The target is a Cu-Zn family superoxide dismutase from Xanthomonadaceae.

Target sequence: MLRSFRPALSLLAAALVVGCASAPRPTPAPAAVATPPLAGTGTANAAVANLASASGTLVSGRVMLSPAQGGVRVRGELGGLVRNGTHNLRLHARGDCSAVDAASAGPEYDAQRGAPSQLPDSGERGRILADARGVAVVDLLLPGAVLGGGAPNDVVGRALLVLGATPGAISARVACGVVRIE

Starting minibinder sequence: GDIVKRYAFIDDSGTINYALKFKDKKALEKMEKYAKKNGYEYYKWKTYEGKKDYYNIMFWKEK

This is the structural model for those sequences.
Amino acid sequence: MLRSFRPALSLLAAALVVGCASAPRPTPAPAAVATPPLAGTGTANAAVANLASASGTLVSGRVMLSPAQGGVRVRGELGGLVRNGTHNLRLHARGDCSAVDAASAGPEYDAQRGAPSQLPDSGERGRILADARGVAVVDLLLPGAVLGGGAPNDVVGRALLVLGATPGAISARVACGVVRIE
Amino acid sequence: GDIVKRYAFIDDSGTINYALKFKDKKALEKMEKYAKKNGYEYYKWKTYEGKKDYYNIMFWKEK
């Protein structure tokens, strides 16, 4: 019973290996596909995320995104939050809010690095404070982000999620919206 | 009528919070009238979800 293994696979082999007696000379290494560089400037001046409720809650709202010094500014309003509670608004890798619990949006994304976040969920990134009405006025910076153009730090087409109230519900996803150019 | 979704939770102060989502603005306005008449505090907001507008209200009564 042969267990197949796939060690690190090179991207482009210019030739099929014709497996003779198998003392093969190495094929030339495929050209490294460089990770696209982070962009200094995006191609768009505005985007929107309409945040729909997730996980059976009624947390929802709308935020506008715009270029700012040092990244992308996120401004708007959310309702249905825990009154006087602390929540977090976070960027996630995939613009896919289709799961009931928004798990379809994938991992938290670090736009400044252009890669999934390596930080623990317990950090205060994206902290928003709900007032006595359960309303948060959102005014946040996504550091190092850009709007449009498709670079790894481009946030268009990714998701913004609202997490449950800290400390007890930080792992819950209570709203989700895809960042779209309007 | 016309409640699309309802949700309730108890906040840290022990107050029950009720949230309702409506398709119809007039149904929201009837709920707002009810909340005012019965001494509830409330907040209402409009959202755009799944290519449709919704009218939301959360209401509660302070102890």

All structures and effects described here come from computational prediction of the interface, not from measurement.

Judged against the starting design, R6Y+Y43M confers greatly diminished predicted binding. On the binder's third strand, methionine still lies against target R133 and V135 but cannot make the tyrosine's hydrogen bond to target E77. Binder position 6 has little contact before or after, so that bond is the likelier cause.

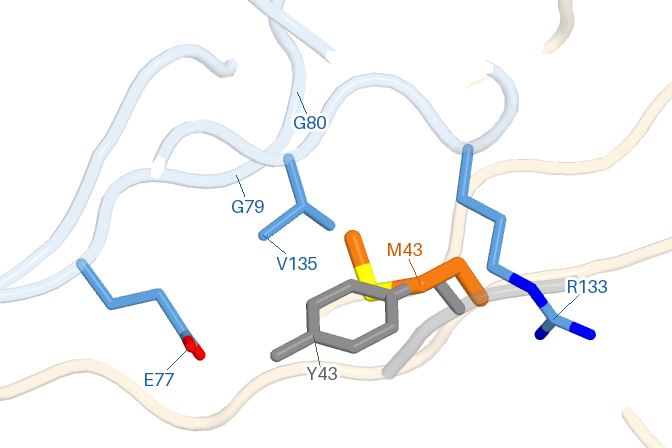
Y43M near target E77, R133 and V135, with the old side chain gray, the new one orange and target residues blue. Each close-up shows one of several predicted models, with close polar atoms joined by dashes; some don't hold up in repeat predictions, and the text doesn't count them.

In a word, the prediction for K21R+E62D is better. On the second strand, arginine keeps the lysine's contact with target L58 and adds hydrogen bonds to target S53 and S60, while binder E49 gains one to the S53 backbone. These bonds plausibly outweigh the salt bridge to target R83 lost on shortening binder loop residue 62. This mutant becomes the incumbent.

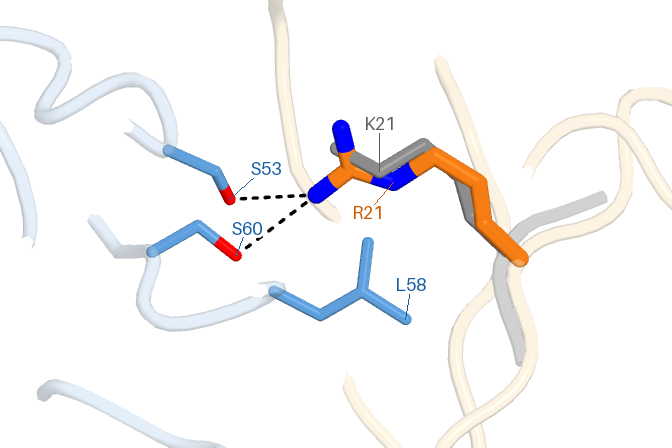
K21R beside target S53, L58 and S60.

The binder with Y43K+W45Q+M58L is a far weaker predicted hit than the incumbent. It cannot be placed reliably on the target, so its contacts are unknown. Removing two aromatics is a plausible cause: binder Y43 bonded to target E77, and binder W45 covered target G79 and G80 while hydrogen bonding to S60.

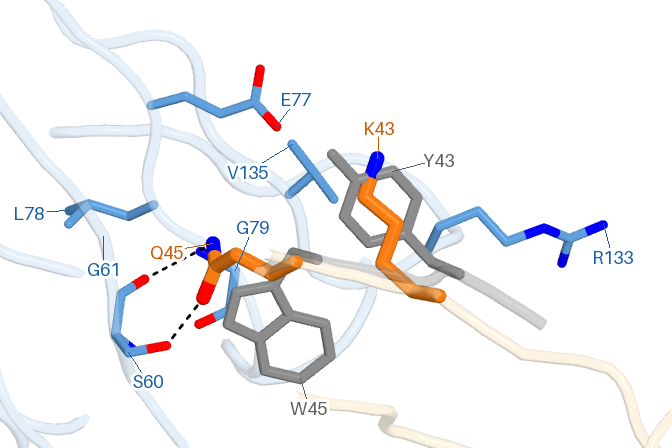
W45Q and Y43K with target S60, E77, G79, R133 and V135.

Against the incumbent, N17D+R21K+M58N confers much poorer predicted binding. Binder D17 gains a salt bridge to target R83, and binder N58 trades packing against target G80 and R83 for a bond to the R133 backbone. These polar gains apparently cannot offset the losses, which include the arginine's bonds to both target serines and some first-strand contacts with target G56 and T57.

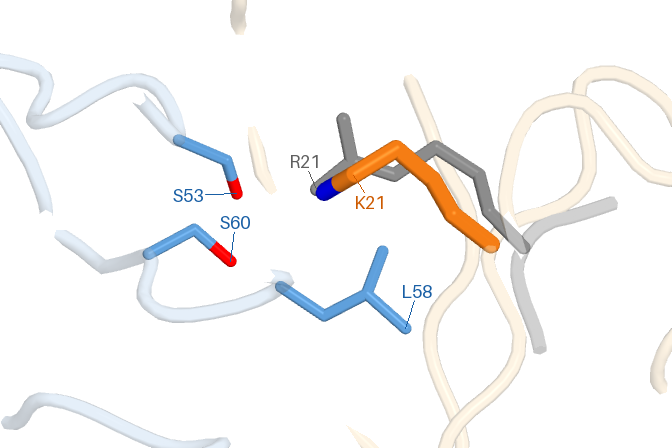
R21K beside target S53, L58 and S60.

Summed up briefly, N17E+W45Q is predicted to be far worse. No dependable bound arrangement emerges. Binder N17 only grazed target R83, and both mutants carrying W45Q lack a reliable placement, which suggests that the broad tryptophan ring over the target's glycines is an anchor.

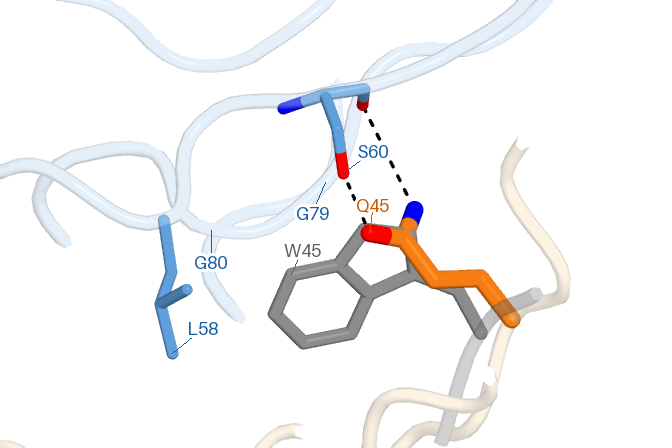
W45Q with target L58, S60, G79 and G80.

With R6N+Y7L+Y43H, the binder is a weaker predicted hit than the incumbent. Binder L7 keeps target T57 and L58 but loses G56, and binder H43 retains the tyrosine's packing without its bond to target E77. Binder N6 makes no lasting contact. Nearby hydrogen bonds also rearrange, with binder R21 releasing target S60, so the cost may be shared.

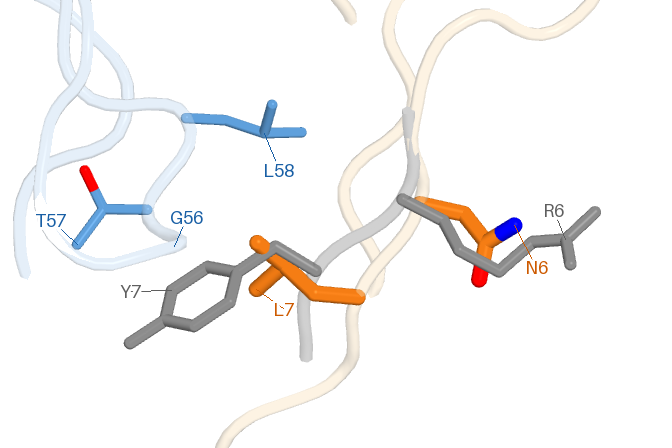
Y7L and R6N near target G56, T57 and L58.

Relative to the incumbent, Y7L+R21L+Y43F sharply diminishes predicted binding. All three new side chains still pack against the target, but binder L21 cannot bond to target S53 or S60, and binder F43 lacks the hydroxyl that reached target E77. Despite some new contacts elsewhere, nonpolar packing seems a poor replacement for these bonds.

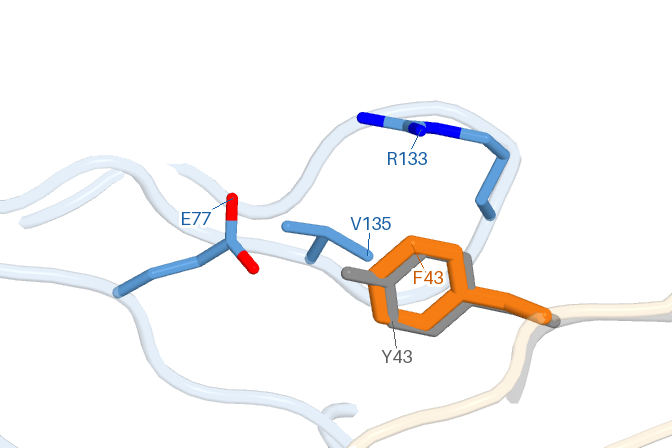
Y43F with target E77, R133 and V135.

The short verdict on K5H+W60Y is far worse predicted binding. Binder H5 bonds to the backbone of target G56 instead of T57. On the fourth strand, Y60 stays against target R83 and R133 and adds a bond to the latter's backbone. Target R83 loses binder M58 but gains a salt bridge with binder E41. These contacts do not explain so large a drop.

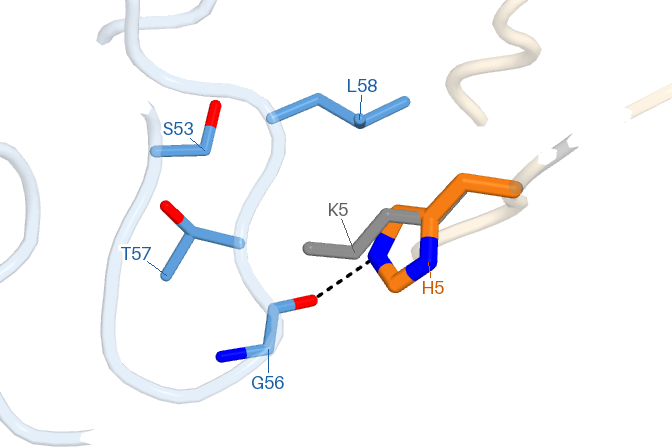
K5H near target S53, G56, T57 and L58.

The binder carrying G39D+M58N is a much weaker predicted hit. Binder N58 only brushes the target where methionine packed against G80 and R83. Binder loop position 39 has no steady contact in either form, but replacing a flexible glycine could strain the fold, so either substitution may be responsible.

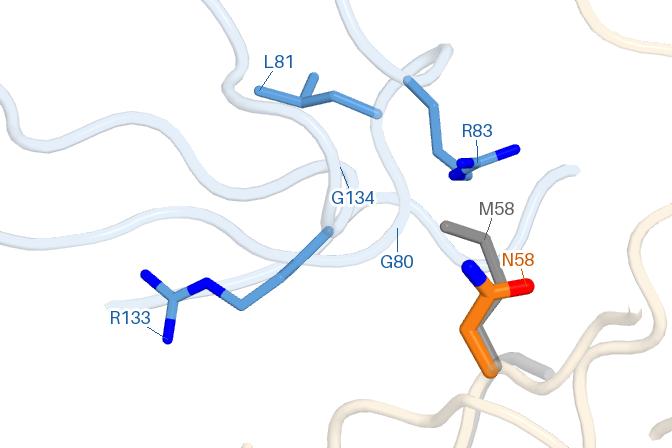
M58N with target G80, R83 and R133.

Judged against the incumbent, A35V+M58L confers essentially no change in predicted binding and is not kept. Position 35, in the binder's helix, stays out of contact, while binder L58 keeps target R83 but loses G80. This tolerance suggests that the aromatic replacements drove the earlier decline of Y43K+W45Q+M58L.

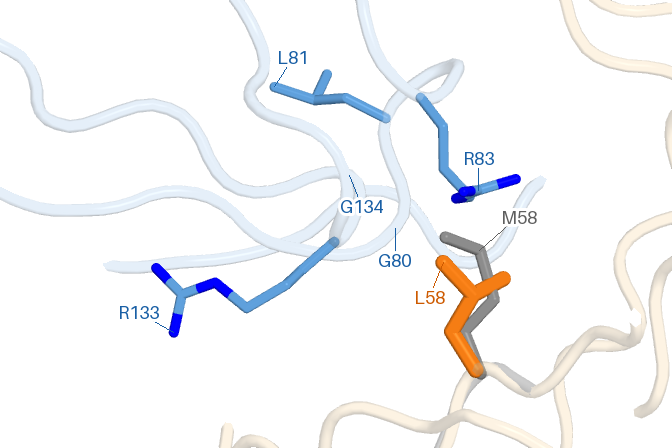
M58L with target G80, R83 and R133.

Put briefly, the forecast for F9L+D11N is far worse. On the first strand, the smaller leucine loses the phenylalanine's contact with target V82, and neutral asparagine loses the aspartate's salt bridge to target R83. Binder N17 now rests against R83, apparently too little to compensate. The two losses cannot be weighed separately.

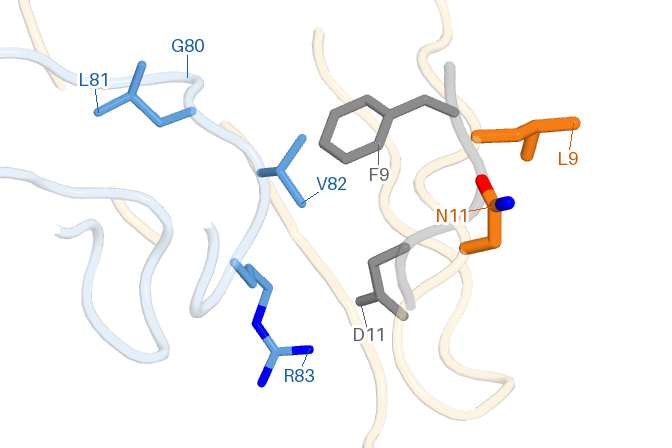
F9L and D11N beside target V82 and R83.

The binder with D12L+D62G is a stronger predicted hit than the incumbent and replaces it. Both substitutions lie in loops. Binder L12 lightly touches target V82 through G85, where aspartate made no steady contact. Binder G62 skims target R83, and the backbone of neighboring K63 gains a hydrogen bond to that arginine. A nonpolar side chain near the valine and a more flexible tail may both help.

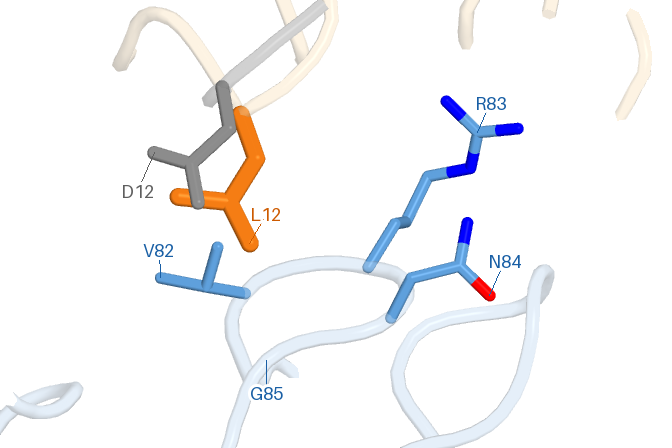
D12L near target V82, R83, N84 and G85.

Compared with this new incumbent, R21K+T47S+M58T leaves predicted binding about the same and is set aside. Binder K21 bonds to target S53 but not S60, the smaller binder residues S47 and T58 make only glancing contact, and binder K5 loses its bond to target T57. Neither the arginine nor the methionine appears essential in this background.

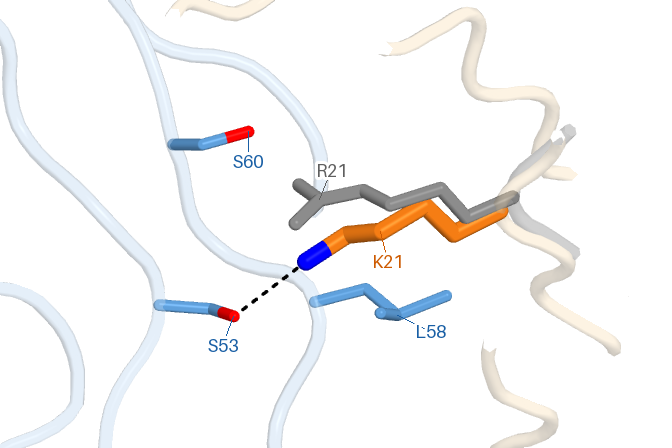
R21K with target S53, L58 and S60.

In a word, Y7H+L20Y+T47S is predicted to be better. Binder H7 gives up the tyrosine's contact with target L58 but stays against G56 and T57 and adds a hydrogen bond to the G56 backbone. Binder Y20, like the leucine before it, hardly reaches target L58, and binder S47 loosens contact with target S60. The histidine bond is a plausible source of the gain, though it is not isolated. All three substitutions pass into the incumbent.

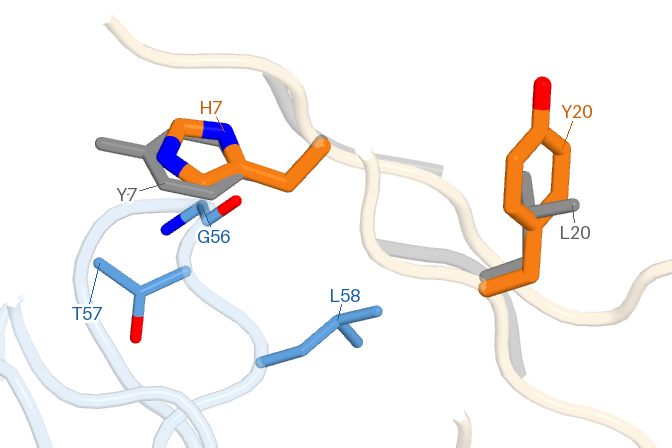
Y7H and L20Y near target G56, T57 and L58.

With L12F+R21E+Y43Q, the binder is a weaker predicted hit. Binder F12 extends its packing from target V82 to G85 and A165, but binder E21 loses both serine bonds, and binder Q43 bonds to the backbone of target R133 instead of to E77. Binder E49 also releases target S53. The polar losses probably outweigh the added packing.

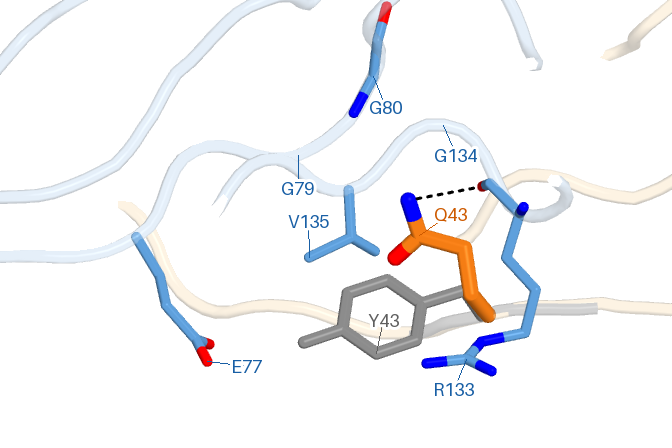
Y43Q with target E77, R133 and V135.

Against the incumbent, K5Q+R21K+K46E confers no appreciable change in predicted binding and is not adopted. Binder Q5 keeps target L58 and adds a bond to the T57 backbone, binder K21 again holds target S53 without S60, and binder position 46 remains out of contact. Lysine at 21 seems adequate when it reaches S53.

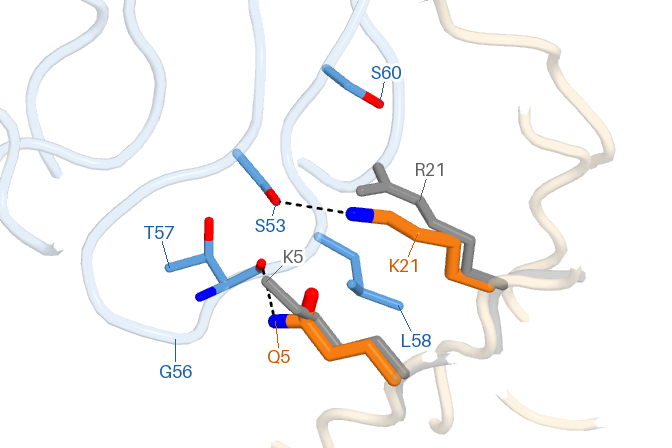
K5Q and R21K near target S53, T57, L58 and S60.

The best design overall carries Y7H+D12L+L20Y+K21R+T47S+E62G relative to the start. Its interface is modelled with confidence, and its predicted binding is far better.

Final sequence: GDIVKRHAFIDLSGTINYAYRFKDKKALEKMEKYAKKNGYEYYKWKSYEGKKDYYNIMFWKGK

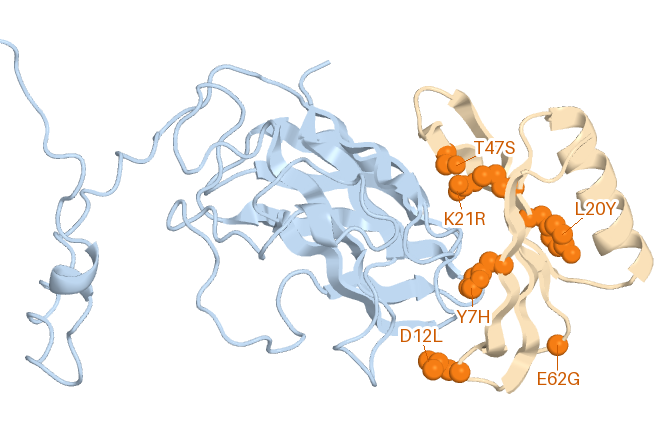
The final complex, with the target pale blue, the binder pale orange and side chains that differ from the start as orange spheres.

The predictions favor a binder whose strands combine aromatic packing with well-placed hydrogen bonds. They prefer tryptophan at 45, over target G79 and G80 and bonded to S60, and tyrosine at 43, with its hydroxyl on target E77. Position 21 suits a long hydrogen bond donor, arginine or sometimes lysine, lying along target L58 and reaching S53, and histidine at 7 suits the target G56 backbone. Around target V82 and R83, the favored binder offers nonpolar F9 and L12, acidic D11, aromatic W60 and a flexible glycine at 62.

Binder position 58 tolerates leucine or threonine, whereas asparagine appears only in poor mutants. Although every substitution was tested in combination, the predictions argue against removing the W45 ring or the Y43 hydroxyl, placing a nonpolar or acidic residue at 21, or giving up F9 and D11 together.